# Editing a minibinder against a helix-turn-helix DNA binding domain protein

Target, a helix-turn-helix DNA binding domain protein: MAGLKWIRLETTLFENPKLLYLQEDKQYRTIVSYLQGMCYSGRHGLAGFVPKAALRVIGATQSDATRLVREGLWNPAPGGWQINGWDEYQLSNEEAVRRSEKAKKAAAARWAQRNGRQFDDLSI

Starting binder: SSLSESNRQWLRRQVAILADVLFKAGYSPEQIPDLAGQLFGGIVADADDPEQERQVAEIIAEVVRENEEARRQ

Here is the predicted structure of the unmutated complex.
Amino acid sequence: MAGLKWIRLETTLFENPKLLYLQEDKQYRTIVSYLQGMCYSGRHGLAGFVPKAALRVIGATQSDATRLVREGLWNPAPGGWQINGWDEYQLSNEEAVRRSEKAKKAAAARWAQRNGRQFDDLSI
Amino acid sequence: SSLSESNRQWLRRQVAILADVLFKAGYSPEQIPDLAGQLFGGIVADADDPEQERQVAEIIAEVVRENEEARRQ
Repeated sequence: MAGLKWIRLETTLFENPKLLYLQEDKQYRTIVSYLQGMCYSGRHGLAGFVPKAALRVIGATQSDATRLVREGLWNPAPGGWQINGWDEYQLSNEEAVRRSEKAKKAAAARWAQRNGRQFDDLSI
Repeated sequence: SSLSESNRQWLRRQVAILADVLFKAGYSPEQIPDLAGQLFGGIVADADDPEQERQVAEIIAEVVRENEEARRQ
């Protein structure tokens, strides 16, 4: 299953009380760890799961993870953590694949109309 | 198609906040545009609209540059 190239964020991301609390507490690294965990999980197709080994990759510490759990942004899970509310923030991997296929289909339709006269962009 | 003025203003505010958080977390000005782009690149741009994707990238670069300039003064 392909990972996400882009993630979706709520339009009120920095109005989230949990993130506002971390900002007020000057836990900037923890906020970055949260956002990087979302990117990691989406990029690797993990549906909101952040494995323990990923902490090193995203530059997070165990203290960041503990703080995220305390604030309810992450939930403990076997082998790591699950980002709370992932489905609410992201379209499924199926939707991401569907959007990519929609783009390819649109390009192919322009190519079909080109029967001798049009040139469509190559799919990305 | 172009981003609406409302979406442009919203994006600028979010990028400014994020860039400040990243700077205070210890990331360098050279790292920040990439990180901000990863987080906001899919929010306001339709994947079928390369012009909106370009505009988002431009806005992110502009805001990060403005924040860096303000910090040096």

All structures and outcomes here are predicted rather than measured, and real binding may differ.

## Step 1: Lys24His + Ile43Asn

Lys24His + Ile43Asn gives a large predicted gain over the start and becomes the working design. In binder helix 1, histidine rests on target Tyr28 as lysine did. In helix 2, Asn43 keeps isoleucine's contact with target Leu9 and adds a hydrogen bond to its backbone, which a hydrocarbon side chain cannot make.

The binder also shifts, bringing its Leu35 against target Gln36, while its Gln38 meets target Cys39 and hydrogen-bonds to target Arg43. The new polar contacts plausibly help, though neither edit is tested alone.

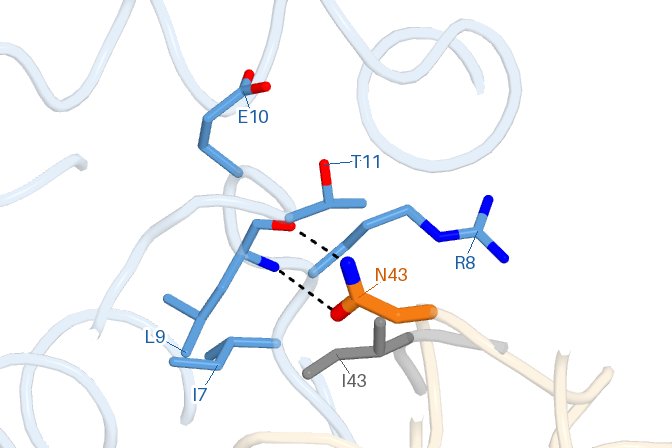
Ile43Asn, with the old side chain gray, the new one orange, and target residues Ile7 to Thr11 blue. Dashes in these pictures mark polar contacts in a single prediction; the text goes by what most predictions agree on, which may be fewer bonds.

## Step 2: His24Lys + Glu53Gln

His24Lys + Glu53Gln ranks about level with the working design and is not kept. Either residue at binder position 24 contacts target Tyr28. In helix 3, neutral Gln53 stays against target Trp6 but gives up glutamate's salt bridge to target Lys5, suggesting that this charge pair is dispensable.

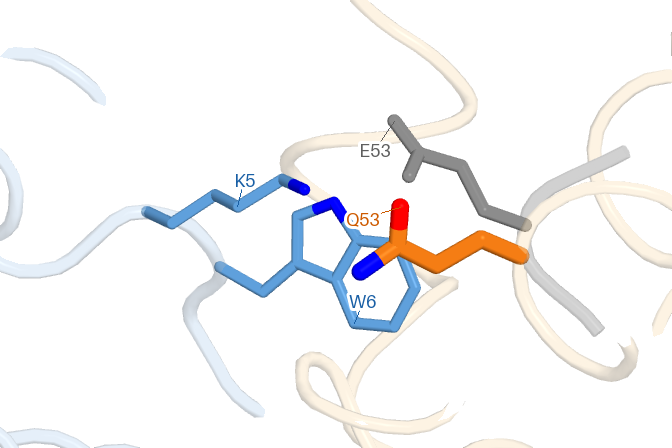
Glu53Gln beside target Lys5 and Trp6.

## Step 3: Phe40Trp + Ala45Lys

Phe40Trp + Ala45Lys ranks far worse. The binder's Phe40, in helix 2, sits among target Leu9, Leu13 and Phe14, while its loop residue Ala45 grazes target Trp6. Tryptophan may be too bulky for that hydrophobic patch, but the variant cannot be placed reliably enough to tell.

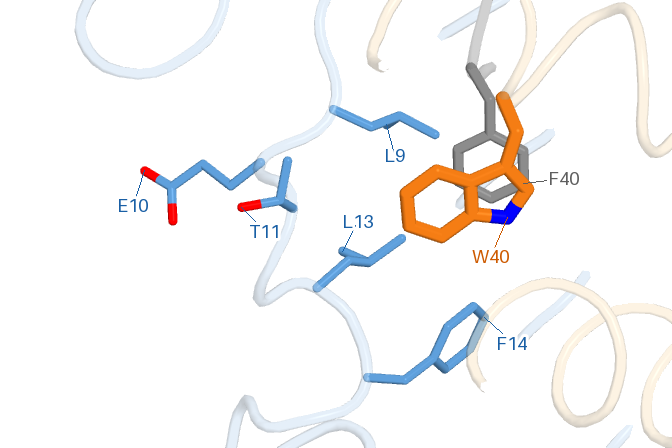
Phe40Trp with target Leu9, Leu13 and Phe14.

## Step 4: Gln38Ile + Asp46Met

Gln38Ile + Asp46Met is predicted to impair binding severely, and its position on the target is uncertain. Isoleucine cannot reproduce the hydrogen bond from binder Gln38 to target Arg43, which is one possible cost. Asp46, in a binder loop, only brushes target Trp6 beforehand.

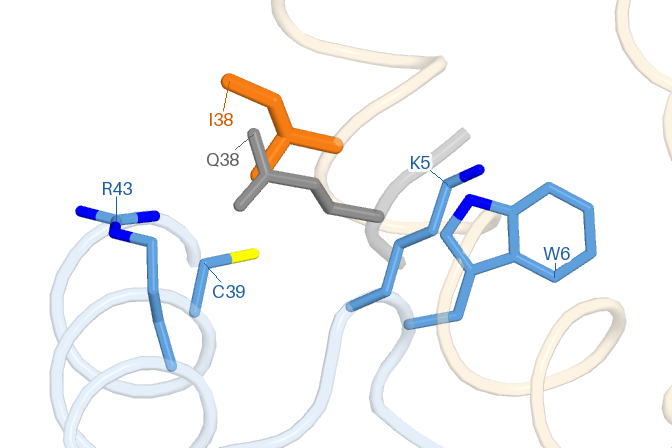
Gln38Ile overlaid on the working design's pose, near target Cys39 and Arg43.

## Step 5: Leu39Phe + Ala45Glu

With Leu39Phe + Ala45Glu, the modelled interaction gets much weaker. In binder helix 2, Leu39 spans target Leu9, Leu35 and Cys39, whereas phenylalanine misses Leu9. Binder Glu45 finds no lasting partner. The binder shifts and loses contacts with target Gln36 and Arg43, and its Phe40 leaves target Phe14. Either edit could cause this movement.

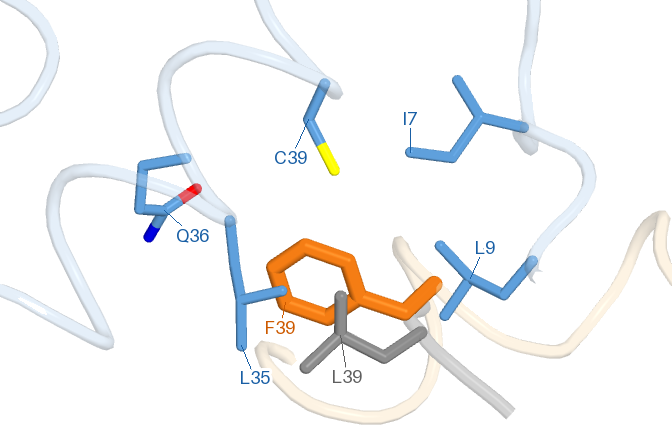
Leu39Phe among target Leu9, Leu35 and Cys39.

## Step 6: Leu22Glu + Leu39Gly

Leu22Glu + Leu39Gly brings a large predicted loss, with no dependable model of the complex. One edit puts a charge where binder helix 1 meets target Val32. The other removes the side chain covering target Leu9, Leu35 and Cys39, and glycine can also loosen a helix. Both probably undermine hydrophobic packing.

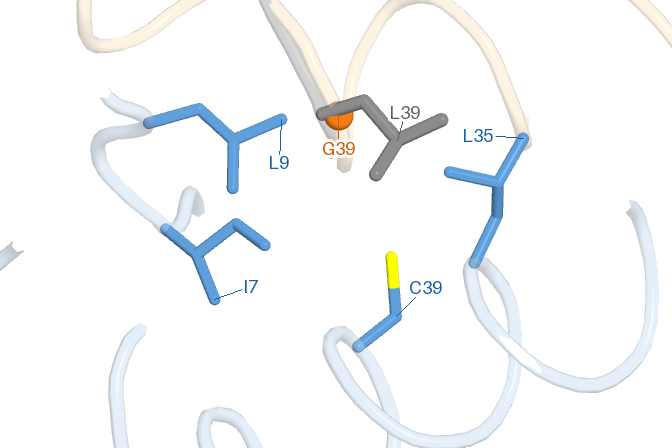
Leu39Gly superimposed on the working design's pose, with target Leu9, Leu35 and Cys39.

## Step 7: Ala25Glu + Leu39Ile

Ala25Glu + Leu39Ile is expected to be a much weaker binder. Ala25, in binder helix 1, lies against target Tyr28 and Arg29, where glutamate may not fit despite the nearby positive charge. Isoleucine branches closer to the backbone than leucine and may fit target Leu9, Leu35 and Cys39 less well. No reliable arrangement emerges to support either idea.

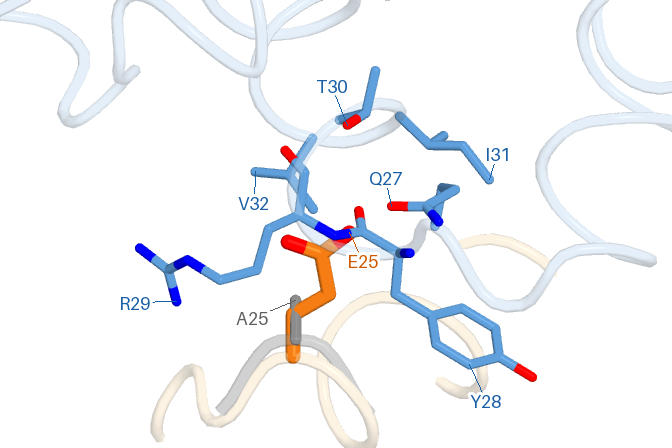
Ala25Glu laid over the working design's pose, beside target Tyr28 and Arg29.

## Step 8: Leu18Tyr + Leu22Asp

Leu18Tyr + Leu22Asp ranks far below the working design. These leucines in binder helix 1 contact target Phe14 and Val32, respectively. A larger, more polar ring and a short acid probably suit those nonpolar partners poorly, although the variant's own contacts are unresolved.

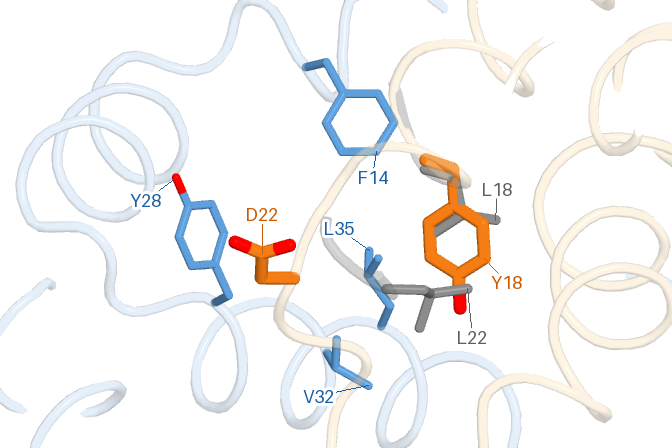
Leu18Tyr + Leu22Asp overlaid on the working design's pose, near target Phe14 and Val32.

## Step 9: Phe40Val + Glu53Asp

A large predicted loss follows Phe40Val + Glu53Asp, and the binder's placement becomes unclear. Both side chains shorten, so valine may fall short of target Leu9, Leu13 and Phe14, and aspartate of target Lys5. Since step 2 tolerates losing that salt bridge, the missing ring is the likelier cause.

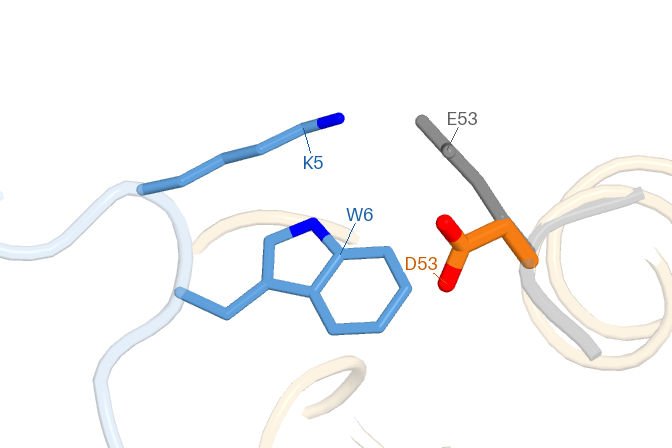
Glu53Asp mapped onto the working design's pose, with target Lys5 and Trp6.

## Step 10: Val21Ile + His24Lys

Val21Ile + His24Lys is predicted to improve binding, and both edits carry forward. In binder helix 1, Val21 contacts target Ile31; isoleucine, one carbon larger, also reaches target Phe14 and Tyr28. The restored Lys24 stays on that tyrosine, and binder Trp10 gains a hydrogen bond to the backbone of target Thr11. Fuller hydrophobic packing may contribute to the pair's advantage.

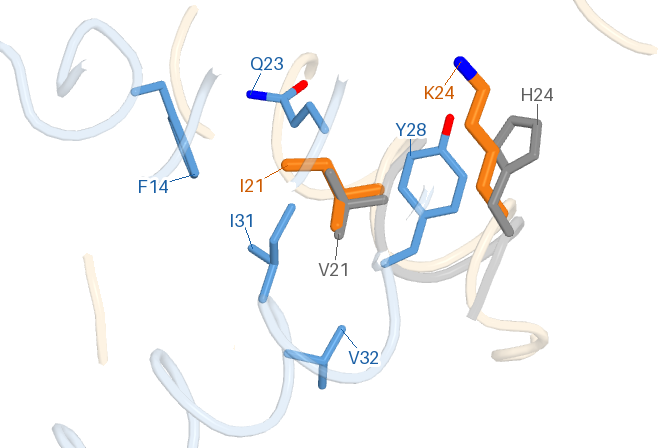
Val21Ile + His24Lys facing target Phe14, Tyr28 and Ile31.

## Step 11: Leu22Met + Gly41Asn

The modelled interaction gets stronger with Leu22Met + Gly41Asn, which becomes the working design. Asn41, in binder helix 2, lays a side chain against target Trp6, which glycine scarcely reaches. However, Met22 touches target Val32 more lightly than leucine did. Binder Gly37 and Gln38 also lose backbone hydrogen bonds to target Trp6 and Ile7, and binder Val56 leaves that tryptophan. These mixed changes do not readily explain the gain.

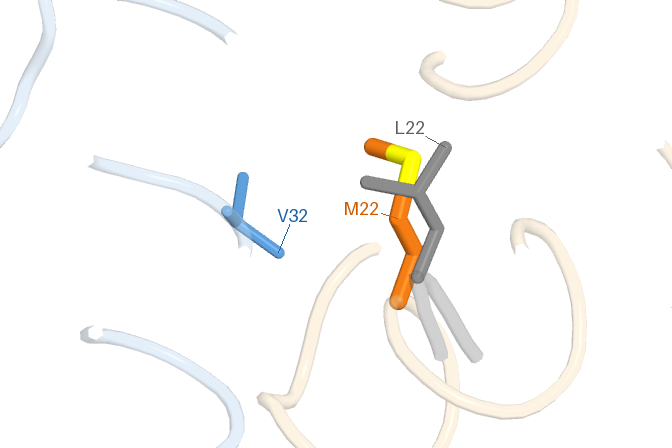
Leu22Met next to target Val32.

## Step 12: Ala25Trp + Phe40Ser

Ala25Trp + Phe40Ser ranks far worse. Tryptophan retains alanine's contacts with target Tyr28 and Arg29, but small, polar serine loses the ring's hold on target Leu9 and Phe14. New contacts from binder Gln38 and Leu39 to target Ile7 apparently do not compensate.

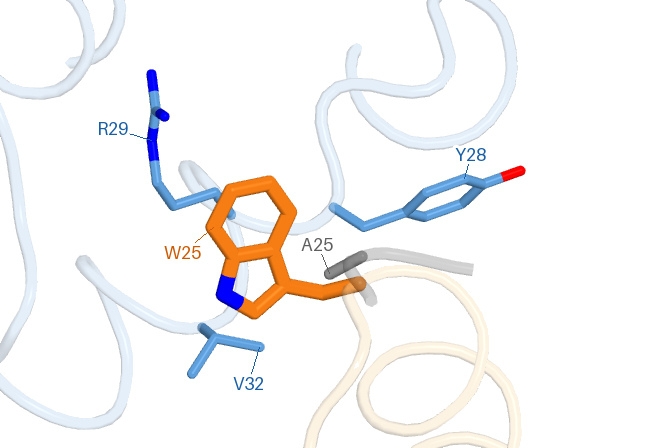
Ala25Trp alongside target Tyr28, Arg29 and Val32.

## Step 13: Ile21Val + Leu39Tyr

Ile21Val + Leu39Tyr is expected to bind much more weakly. Valine no longer reaches target Phe14 or Gln23. Tyrosine hydrogen-bonds to the backbone of target Gln36 but leaves target Leu9. Binder Phe40 also parts from target Phe14, although binder Leu18 now meets it. The lost packing seems to outweigh the added bond.

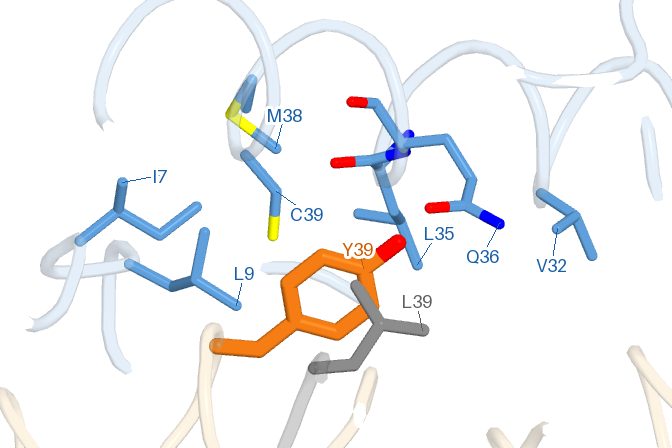
Leu39Tyr with target Leu9, Leu35, Gln36 and Cys39.

## Step 14: Gln14Val + Ala25Phe

Gln14Val + Ala25Phe produces a large predicted loss. At position 14 of binder helix 1, valine contacts target Phe14 just as glutamine does. Binder Phe25 keeps target Arg29 but loses target Tyr28, hinting that a bulky ring cannot settle where alanine's methyl group sits.

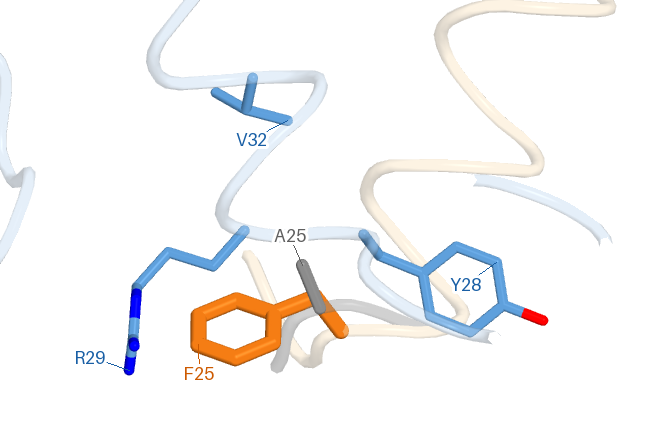
Ala25Phe near target Tyr28, Arg29 and Val32.

## Step 15: Tyr27Ser + Phe40Ile

The modelled interaction weakens sharply with Tyr27Ser + Phe40Ile. Tyr27, in a binder loop, covers target Arg29 and Val32, whereas serine only skims the valine. Binder Ile40, though hydrophobic, keeps no stable contact with target Leu9 or Phe14. Removing both rings probably costs more than is recovered through new contacts with target Leu35 and Ile7.

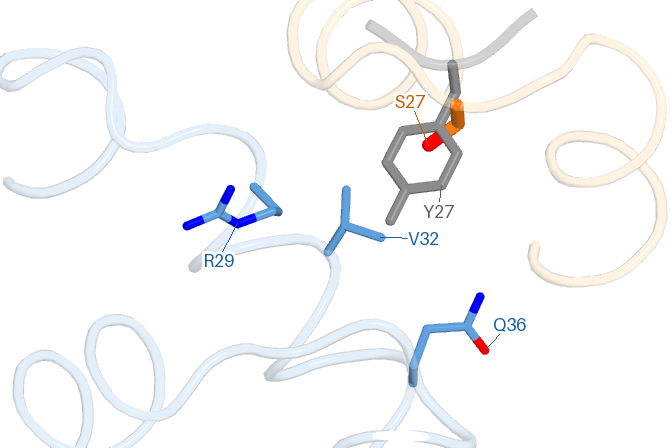
Tyr27Ser beside target Arg29, Val32 and Gln36.

## Step 16: Leu39Phe + Phe40Met

Leu39Phe + Phe40Met leaves the ranking essentially unchanged and is not adopted. Binder Phe39 trades target Leu9 for Gln36, and Met40 only grazes that leucine. Binder Leu18 picks up target Phe14, while binder Gln38 releases target Cys39 and Arg43. The contacts leave the contrast with step 5 unexplained; perhaps flexible methionine accommodates the neighbouring ring.

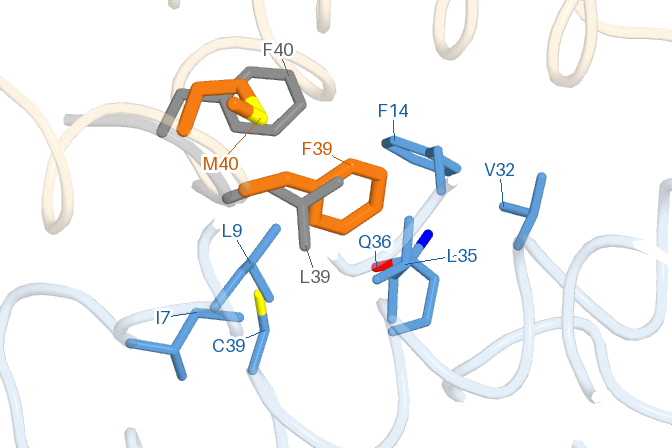
Leu39Phe + Phe40Met among target Leu9, Phe14, Leu35 and Cys39.

## Step 17: Ile21Val + Lys24Arg

Ile21Val + Lys24Arg makes little difference to predicted binding, so the working design stands. Valine again gives up target Phe14 and Gln23, while arginine, long and positive like lysine, stays on target Tyr28. Isoleucine's extra reach therefore appears optional in this pairing.

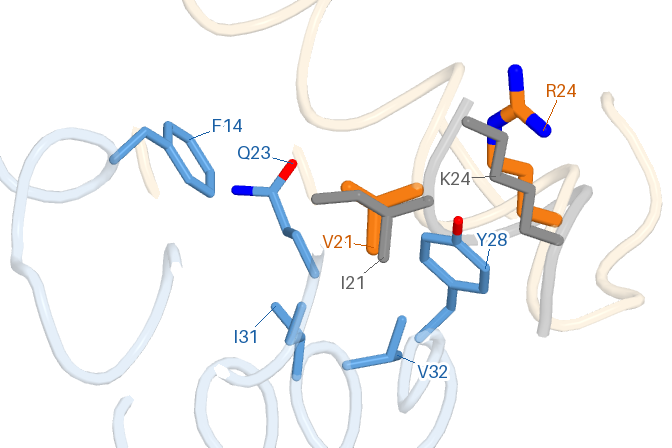
Ile21Val + Lys24Arg with target Phe14, Gln23, Tyr28 and Ile31.

## The resulting design: Val21Ile + Leu22Met + Gly41Asn + Ile43Asn

The design from step 11 is the best overall and ranks far better than the start, with a confidently predicted interface.

Its sequence: SSLSESNRQWLRRQVAILADIMFKAGYSPEQIPDLAGQLFNGNVADADDPEQERQVAEIIAEVVRENEEARRQ

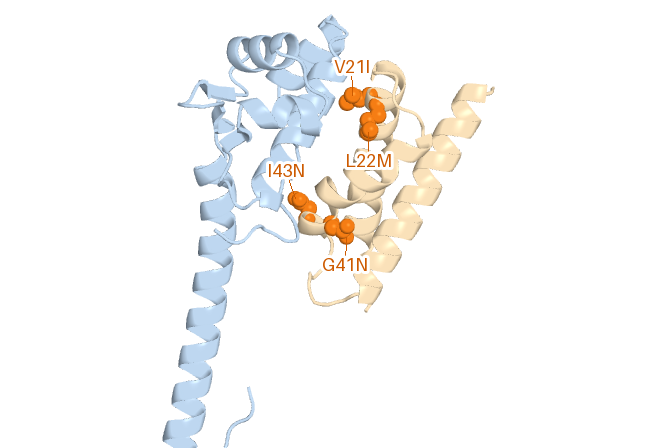
The whole final complex, with the target pale blue, the binder pale orange and side chains that differ from the start as orange spheres.

## What this target wants from a binder

The predictions favor a hydrophobic core, though paired edits make each position's preference an inference. In binder helix 2, Leu39 and Phe40 together cover target Leu9, Phe14, Leu35 and Cys39. Every variant changing either ranks far worse, except Leu39Phe + Phe40Met.

Along binder helix 1 and the following loop, they favor isoleucine at 21 (or valine alongside Arg24), leucine or methionine at 22, small alanine at 25 and tyrosine at 27. Position 24 contacts target Tyr28 as lysine, histidine or arginine.

Around this core, the favored binder uses amide side chains: Asn43 bonds to the backbone of target Leu9, Gln38 bonds to target Arg43, and Asn41 rests on target Trp6. The salt bridge to target Lys5 seems less important.

The predictions argue against acids at binder position 22, large side chains at 25, and smaller residues such as serine or valine in place of the rings at 27 and 40.